# Design review: a minibinder for RNA-binding protein 25

Target, RNA-binding protein 25: MGHHHHHHMKRKHIKSLIEKIPTAKPELFAYPLDWSIVDSILMERRIRPWINKKIIEYIGEEEATLVDFVCSKVMAHSSPQSILDDVAMVLDEEAEVFIVKMWRLLIYETEAKKIGLVK

Starting binder: MERRFGSLRDLEERIIPARKRRRELIREIRLLRFGNDPDFLRRYLRRGGLPHVDPDAYYRRLRRLLRLLVFVEMVIDELEERLRRERLAQ

A model of the two together, with the target as the first chain:
């Protein structure tokens, strides 16, 4: 039974996973995201709450149409640049930071789910 | 993925709130710029004394509403186009 070491291994796996995620936009947007793991459960539990929180931080209020748009584009496997261009209509210069952070989150959550760190 | 993301039902369920939001934004912009709602004006003017209006806050809100309206109209246009294509695929 190896369960007693999970706390140490989990933290070490999380740290190594985060270090693997590209920080520069070109490499990040080219990352081979495992779309098979991006399902409605991951979106509703992890990604959508984060998106909603960020949109409130950027525009000062909830905006369900913007949140729904971003979520639908992720579920449709849209390129991160195309989503960035569209949300820039509302977010302007903050759109790039928002999409970059969202893509890092997607990579983290999908890779973490693949190795059993989440759910 | 076994579910049909973008199905007719899914698209119709998304377009209804987007159209509602467009109407709300148009109404909010009109009220902010022109104060054409008699009940709004009555409440706004009757609160005792002149309201303290921060001009920067007023223009920031108006700009945000206008940008949101342009964005919501783009969302509606995309949903209508996808509905058209999905109906042709049947």
């Amino acid at each position: 039974m190896g369960h007693h070491h999970h706390h140490h291994m989990k933290r070490k796996h999380i740290k190594s996973l985060i270090e693997k995620i590209p920080t520069a936009k070109p490499e990040l947007f080219a990352y081979p995201l495992d779309w098979s793991i991006v399902d409605s459960i991951l979106m509703e539990r992890r990604i959508r709450p984060w998106i909603n929180k960020k949109i409130i931080e950027y525009i000062g209020e909830e905006e369900a149409t913007l949140v729904d748009f971003v979520c639908s584009k992720v579920m449709a496997h849209s390129s991160p640049q195309s989503i960035l261009d569209d949300v820039a209509m509302v977010l302007d210069e903050e759109a790039e930071v928002f999409i970059v952070k969202m893509w890092r989150l997607l990579i983290y959550e999908t890779e973490a789910k693949k190795i059993g760190l989440v759910k | 993925m076994e579910r049909r993301f973008g199905s007719l039902r899914d698209l119709e369920e998304r377009i209804i709130p987007a159209r509602k939001r467009r109407r709300e934004l148009i109404r909010e912009i009109r009220l902010l710029r022109f104060g054409n709602d008699p009940d709004f004006l009555r409440r706004y003017l009757r609160r005792g004394g002149l309201p303290h209006v921060d001009p920067d806050a007023y223009y920031r809100r108006l700009r945000r509403l206008l940008r949101l309206l342009v964005f919501v109209e783009m969302v509606i246009d995309e949903l209508e186009e996808r509905l058209r294509r999905e109906r042709l695929a049947q």

All structures and effects on binding described here came from computation rather than measurement.

## 1. Met1His and Phe71Leu

The binder variant carrying Met1His and Phe71Leu was predicted to bind far less strongly. Position 1, in a loop, stayed clear of the target. Phe71, in the binder's third helix, had nestled against target Leu66, Phe69, Met89 and Val90. Leucine no longer reached Met89, which met binder Arg67 instead, suggesting that the smaller side chain underfilled this hydrophobic patch.

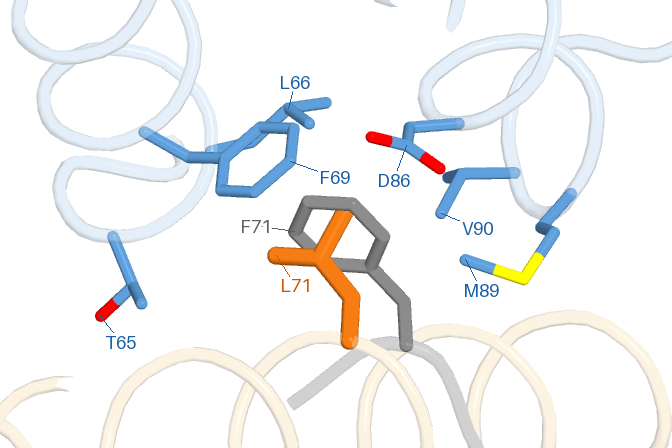
Phe71Leu near target Leu66, Phe69, Met89 and Val90, with the old side chain gray, the new one orange and target residues blue. Here and below, any dashes link polar atoms that lie close in one sampled model; a bond that most other predictions lack is treated as absent in the text.

## 2. Arg61Gln and Phe71Glu

Engineered into the parent sequence, Arg61Gln and Phe71Glu greatly loosened predicted binding, and no reliable complex emerged. Neutral glutamine could not reproduce the third-helix salt bridge from Arg61 to target Glu61, while glutamate brought charge to the hydrophobic patch. Either could have been responsible.

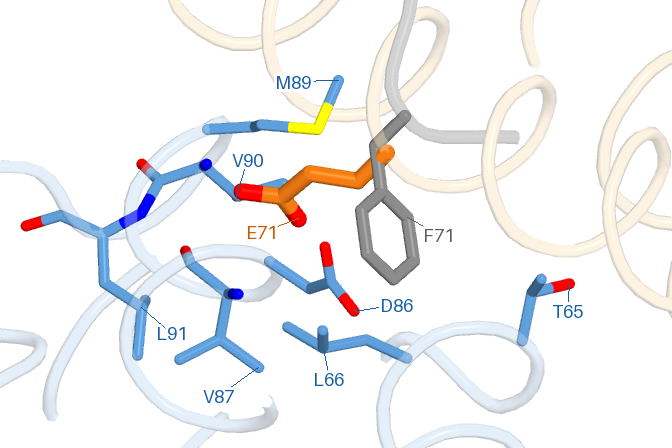
Phe71Glu, overlaid on the earlier pose, near target Leu66, Asp86, Met89 and Val90.

## 3. Arg3Ala

Arg3Ala, placed in the parent sequence, seemed inconsequential for predicted binding. Neither side chain at this loop position touched the target consistently. The replacement was not kept.

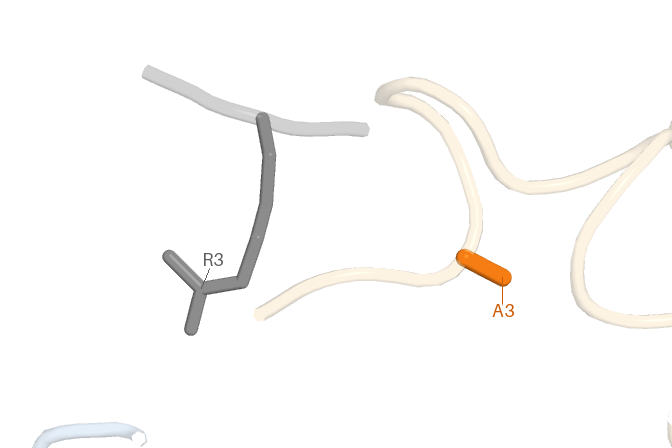
Arg3Ala, with the old binder overlaid on the new pose and no target residue close enough to draw.

## 4. Arg21Ile and Arg64Gln

Arg21Ile with Arg64Gln was predicted, relative to the parent sequence, to be highly detrimental to binding. Arg21, in the first helix, had formed a salt bridge with target Glu63, and Arg64, in the third, had rested on target Ile59. The variant's placement was uncertain, but losing positive charge beside an acidic target loop was a plausible cause.

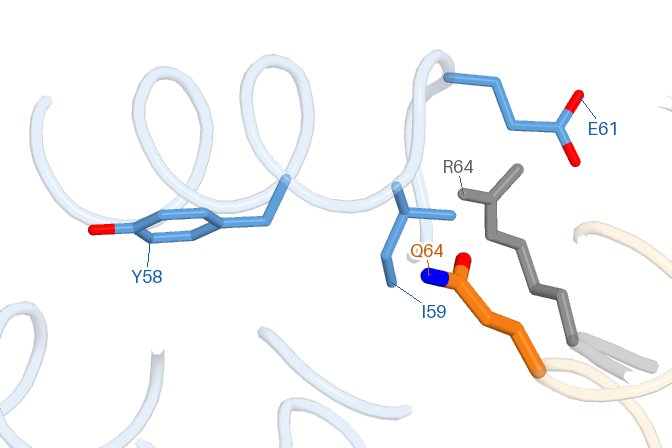
Arg64Gln near target Tyr58, Ile59 and Glu61.

## 5. Phe5Met and Phe71Tyr

The Phe5Met and Phe71Tyr variant was expected to bind much more weakly, and it could not be positioned with certainty. Binder loop residue Phe5 had lain against target Ser72 and Met75. Methionine removed that ring, while tyrosine added a hydroxyl that may have suited the nonpolar surroundings of position 71 poorly.

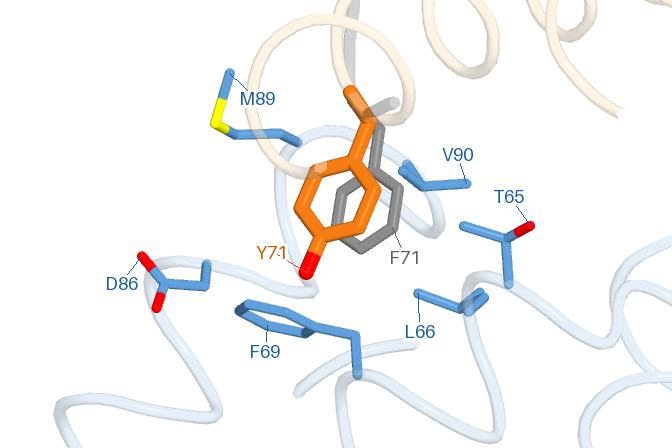
Phe71Tyr near target Leu66, Phe69, Met89 and Val90.

## 6. Arg3Gln and Phe71Leu

Introduced into the parent sequence, Arg3Gln and Phe71Leu sharply weakened modelled binding and left the arrangement unresolved. Arg3 had made no lasting contact and had tolerated alanine. Suspicion therefore fell on the loss of the Phe71 ring, as in trial 1, although that replacement was never tested alone.

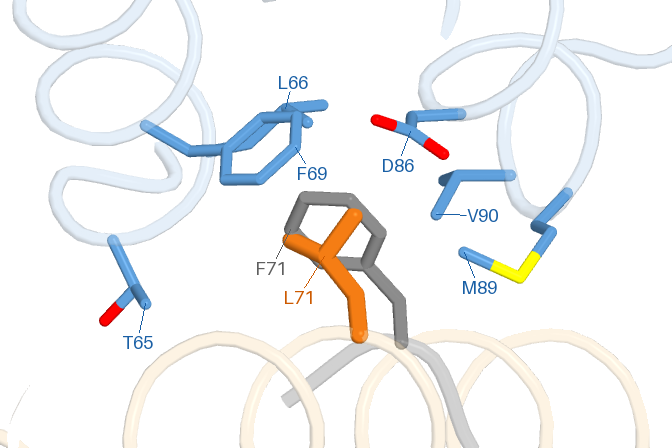
Phe71Leu near target Thr65, Leu66, Phe69 and Met89.

## 7. Met74Ile and Glu78Pro

Met74Ile with Glu78Pro seemed strongly unfavorable to predicted binding, yielding no dependable complex. In the binder's third helix, Met74 had reached target Phe69, Asp86 and Met89, and Glu78 had formed a salt bridge with target Lys73. Branched isoleucine may have lacked methionine's reach, while proline removed the charge and risked kinking the helix.

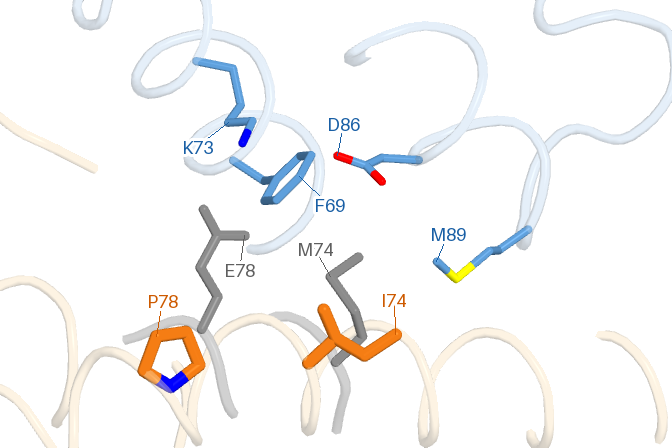
Met74Ile and Glu78Pro near target Phe69, Lys73, Asp86 and Met89.

## 8. Gly48His and Arg67Lys

Gly48His with Arg67Lys was computed to be beneficial for binding, and the variant became the parent sequence. His48, in the second helix, grazed target Glu61, where glycine had offered no regular contact. Lys67, in the third, kept the salt bridge to target Asp92 without arginine's packing against it. These modest changes did not reveal which replacement helped.

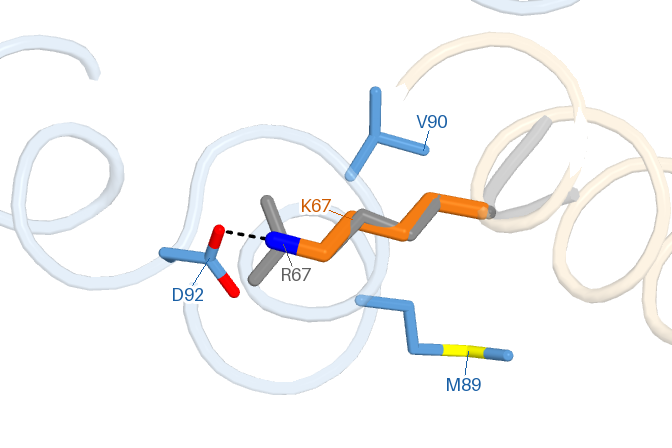
Arg67Lys near target Met89, Val90 and Asp92.

## 9. Arg14His and Arg21Asp

The Arg14His and Arg21Asp variant was predicted to bind less strongly. In the first helix, His14 lost arginine's hydrogen bond to target Ser72. Asp21 gained hydrogen bonds to target Thr65 but faced Glu63 with a like charge, where there had been a salt bridge. Binder Met74 and Val75 also slipped off target Phe69. New polar contacts, including a salt bridge from binder Arg64 to target Glu94, apparently did not compensate.

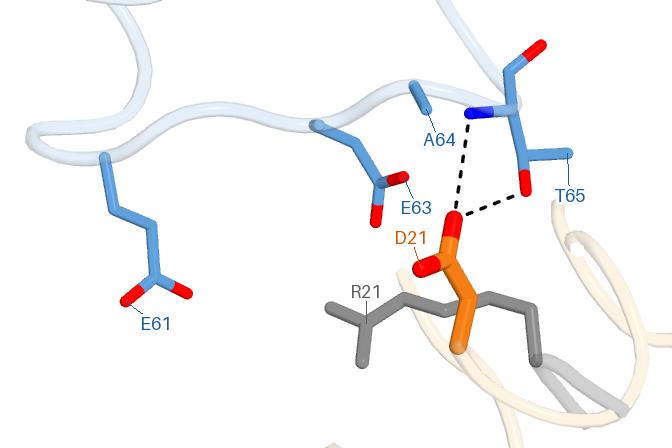
Arg21Asp near target Glu61, Glu63 and Thr65.

## 10. Leu68Asn and Val72Leu

Built into the parent sequence, Leu68Asn and Val72Leu severely loosened predicted binding, leaving the binder's position in doubt. On the third helix, Leu68 had contacted target Glu63 and Val90, and Val72 had sat against target Thr65. Asparagine may have been too polar, or leucine too bulky.

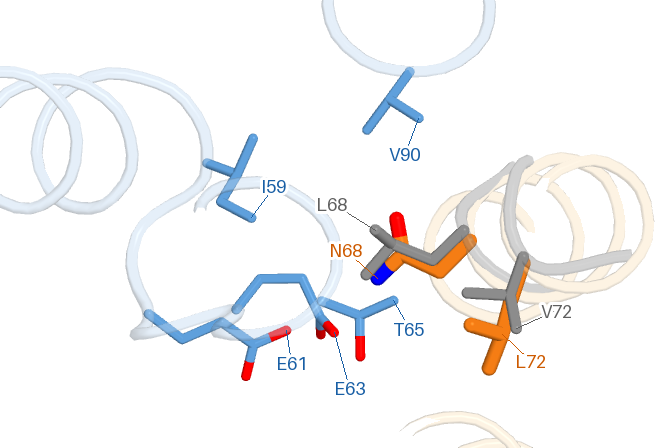
Leu68Asn and Val72Leu near target Glu63, Thr65 and Val90.

## 11. Lys67Trp and Met74Val

Lys67Trp with Met74Val seemed very unfavorable to modelled binding, and no trustworthy structure resulted. Tryptophan could not supply lysine's salt bridge to target Asp92, and valine was perhaps too short to span target Phe69, Asp86 and Met89 as methionine had.

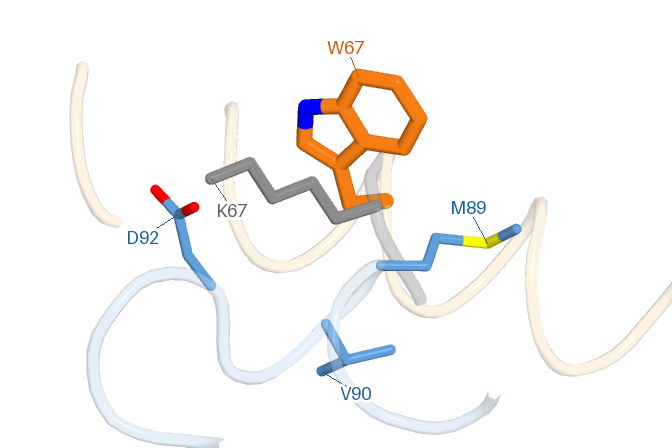
Lys67Trp near target Met89, Val90 and Asp92.

## 12. Arg21Tyr and Lys67Tyr

Arg21Tyr with Lys67Tyr was expected, compared with the parent sequence, to be highly detrimental to binding. Neutral rings replaced the salt-bridge partners of target Glu63 and Asp92. The geometry was uncertain, but the result again suggested a need for positive charge opposite one or both.

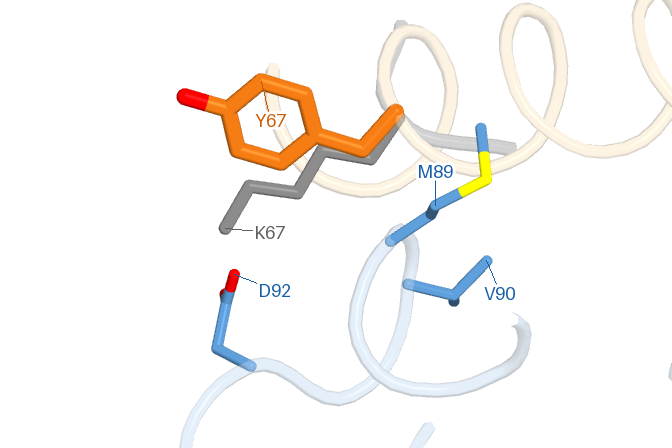
Lys67Tyr, overlaid on the earlier pose, near target Met89, Val90 and Asp92.

## 13. Ala18Pro and Arg21Asn

The Ala18Pro and Arg21Asn variant was computed to bind far more weakly and had no well-defined placement. Ala18 had only brushed target Thr65, but proline could have distorted the binder's first helix. Asparagine also gave up the charge that had paired with target Glu63.

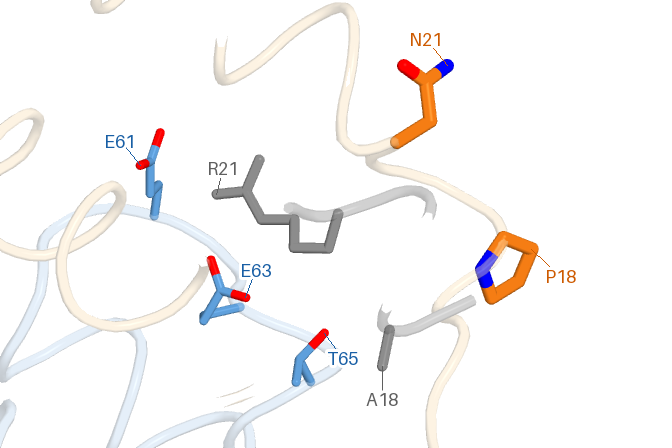
Ala18Pro and Arg21Asn, overlaid on the earlier pose, near target Glu61, Glu63 and Thr65.

## 14. Asp77Arg

Engineered into the parent sequence, Asp77Arg tightened predicted binding and was carried forward. Neither residue at this third-helix position engaged the target consistently, so the contacts did not explain the gain. Longer-range attraction to the acidic target surface, or a steadier helix, was possible.

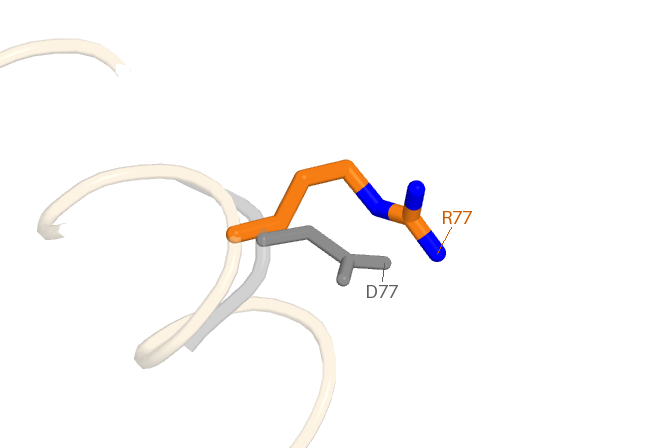
Asp77Arg, with no target residue close enough to draw.

## 15. Arg64Phe and Leu79Tyr

Arg64Phe with Leu79Tyr seemed favorable to predicted binding, and both entered the parent sequence. Phe64 stayed against target Ile59, giving up arginine's hydrogen bond to its backbone. Farther along the third helix, Tyr79 reached target Phe69, which leucine had not. Added aromatic packing at either site may have outweighed that loss and the loss of binder Arg14's hydrogen bond to target Ser72.

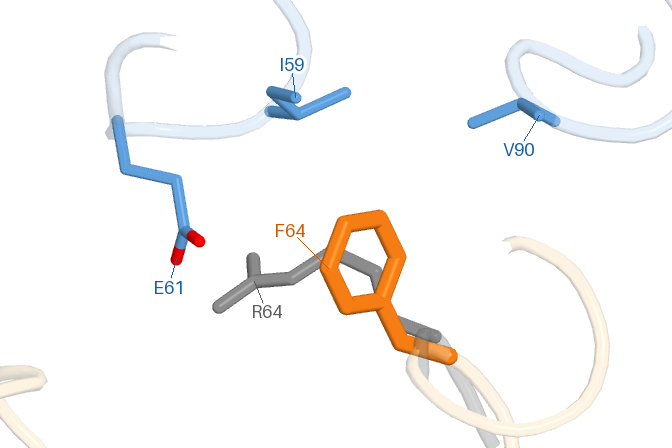
Arg64Phe near target Ile59, Glu61 and Val90.

## 16. Val75Ala and Gln90Leu

Val75Ala with Gln90Leu was predicted to be neutral for binding, and neither was kept. Ala75, in the third helix, still touched target Phe69, while binder position 90, in the terminal loop, stayed free. Binder Phe5 gained contact with target Ser40, Met43 and Cys71 as binder Leu68 left target Val90, changes that perhaps offset each other.

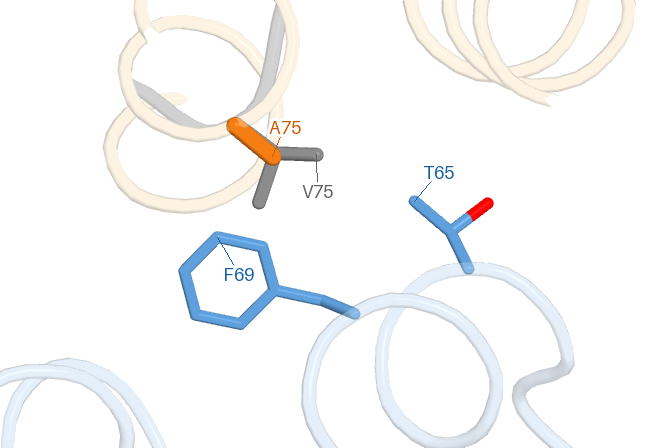
Val75Ala near target Thr65 and Phe69.

## The resulting design

The best design came from trial 15 and carried Gly48His, Arg64Phe, Arg67Lys, Asp77Arg and Leu79Tyr. It was predicted to bind far better than the starting binder, through a confidently modelled interface.

Final binder: MERRFGSLRDLEERIIPARKRRRELIREIRLLRFGNDPDFLRRYLRRHGLPHVDPDAYYRRLRFLLKLLVFVEMVIREYEERLRRERLAQ

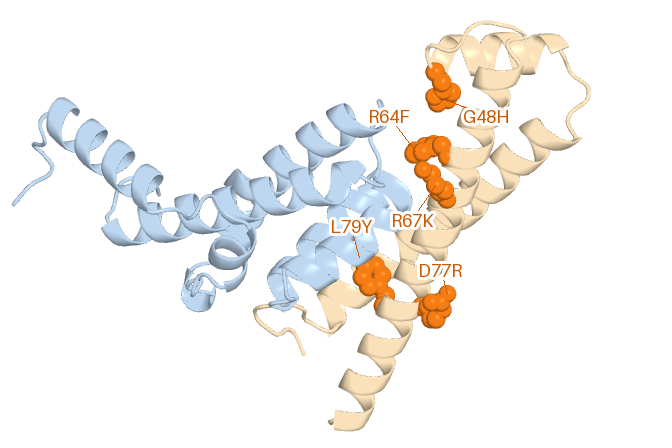
The final complex, with the target pale blue, the binder pale orange and side chains that differ from the start as orange spheres.

## What the target wanted from a binder

The predictions favored a hydrophobic face on the binder's third helix. Phe71 sat against target Leu66, Phe69, Met89 and Val90, flanked by nonpolar Leu68, compact Val72 and long, flexible Met74. Aromatic Phe64 and Tyr79 extended that face to target Ile59 and Phe69, while position 75 appeared to tolerate alanine.

Around this core, they favored complementary charges: binder Arg21 opposite target Glu63, Arg61 opposite Glu61, lysine or arginine at 67 opposite Asp92, and Glu78 opposite Lys73. In the final model, binder His48 also hydrogen-bonded to target Glu61, and binder Arg14 formed a salt bridge with target Asp68. Arg77 was the only predicted improvement traceable to a single replacement, despite lacking a steady contact.

The predictions disfavored variants that replaced Phe71, put branched residues at 74, made 68 polar, removed positive charge at 21 or 67, or introduced helical prolines. Each of those changes came paired with another, so their individual costs remained inferences.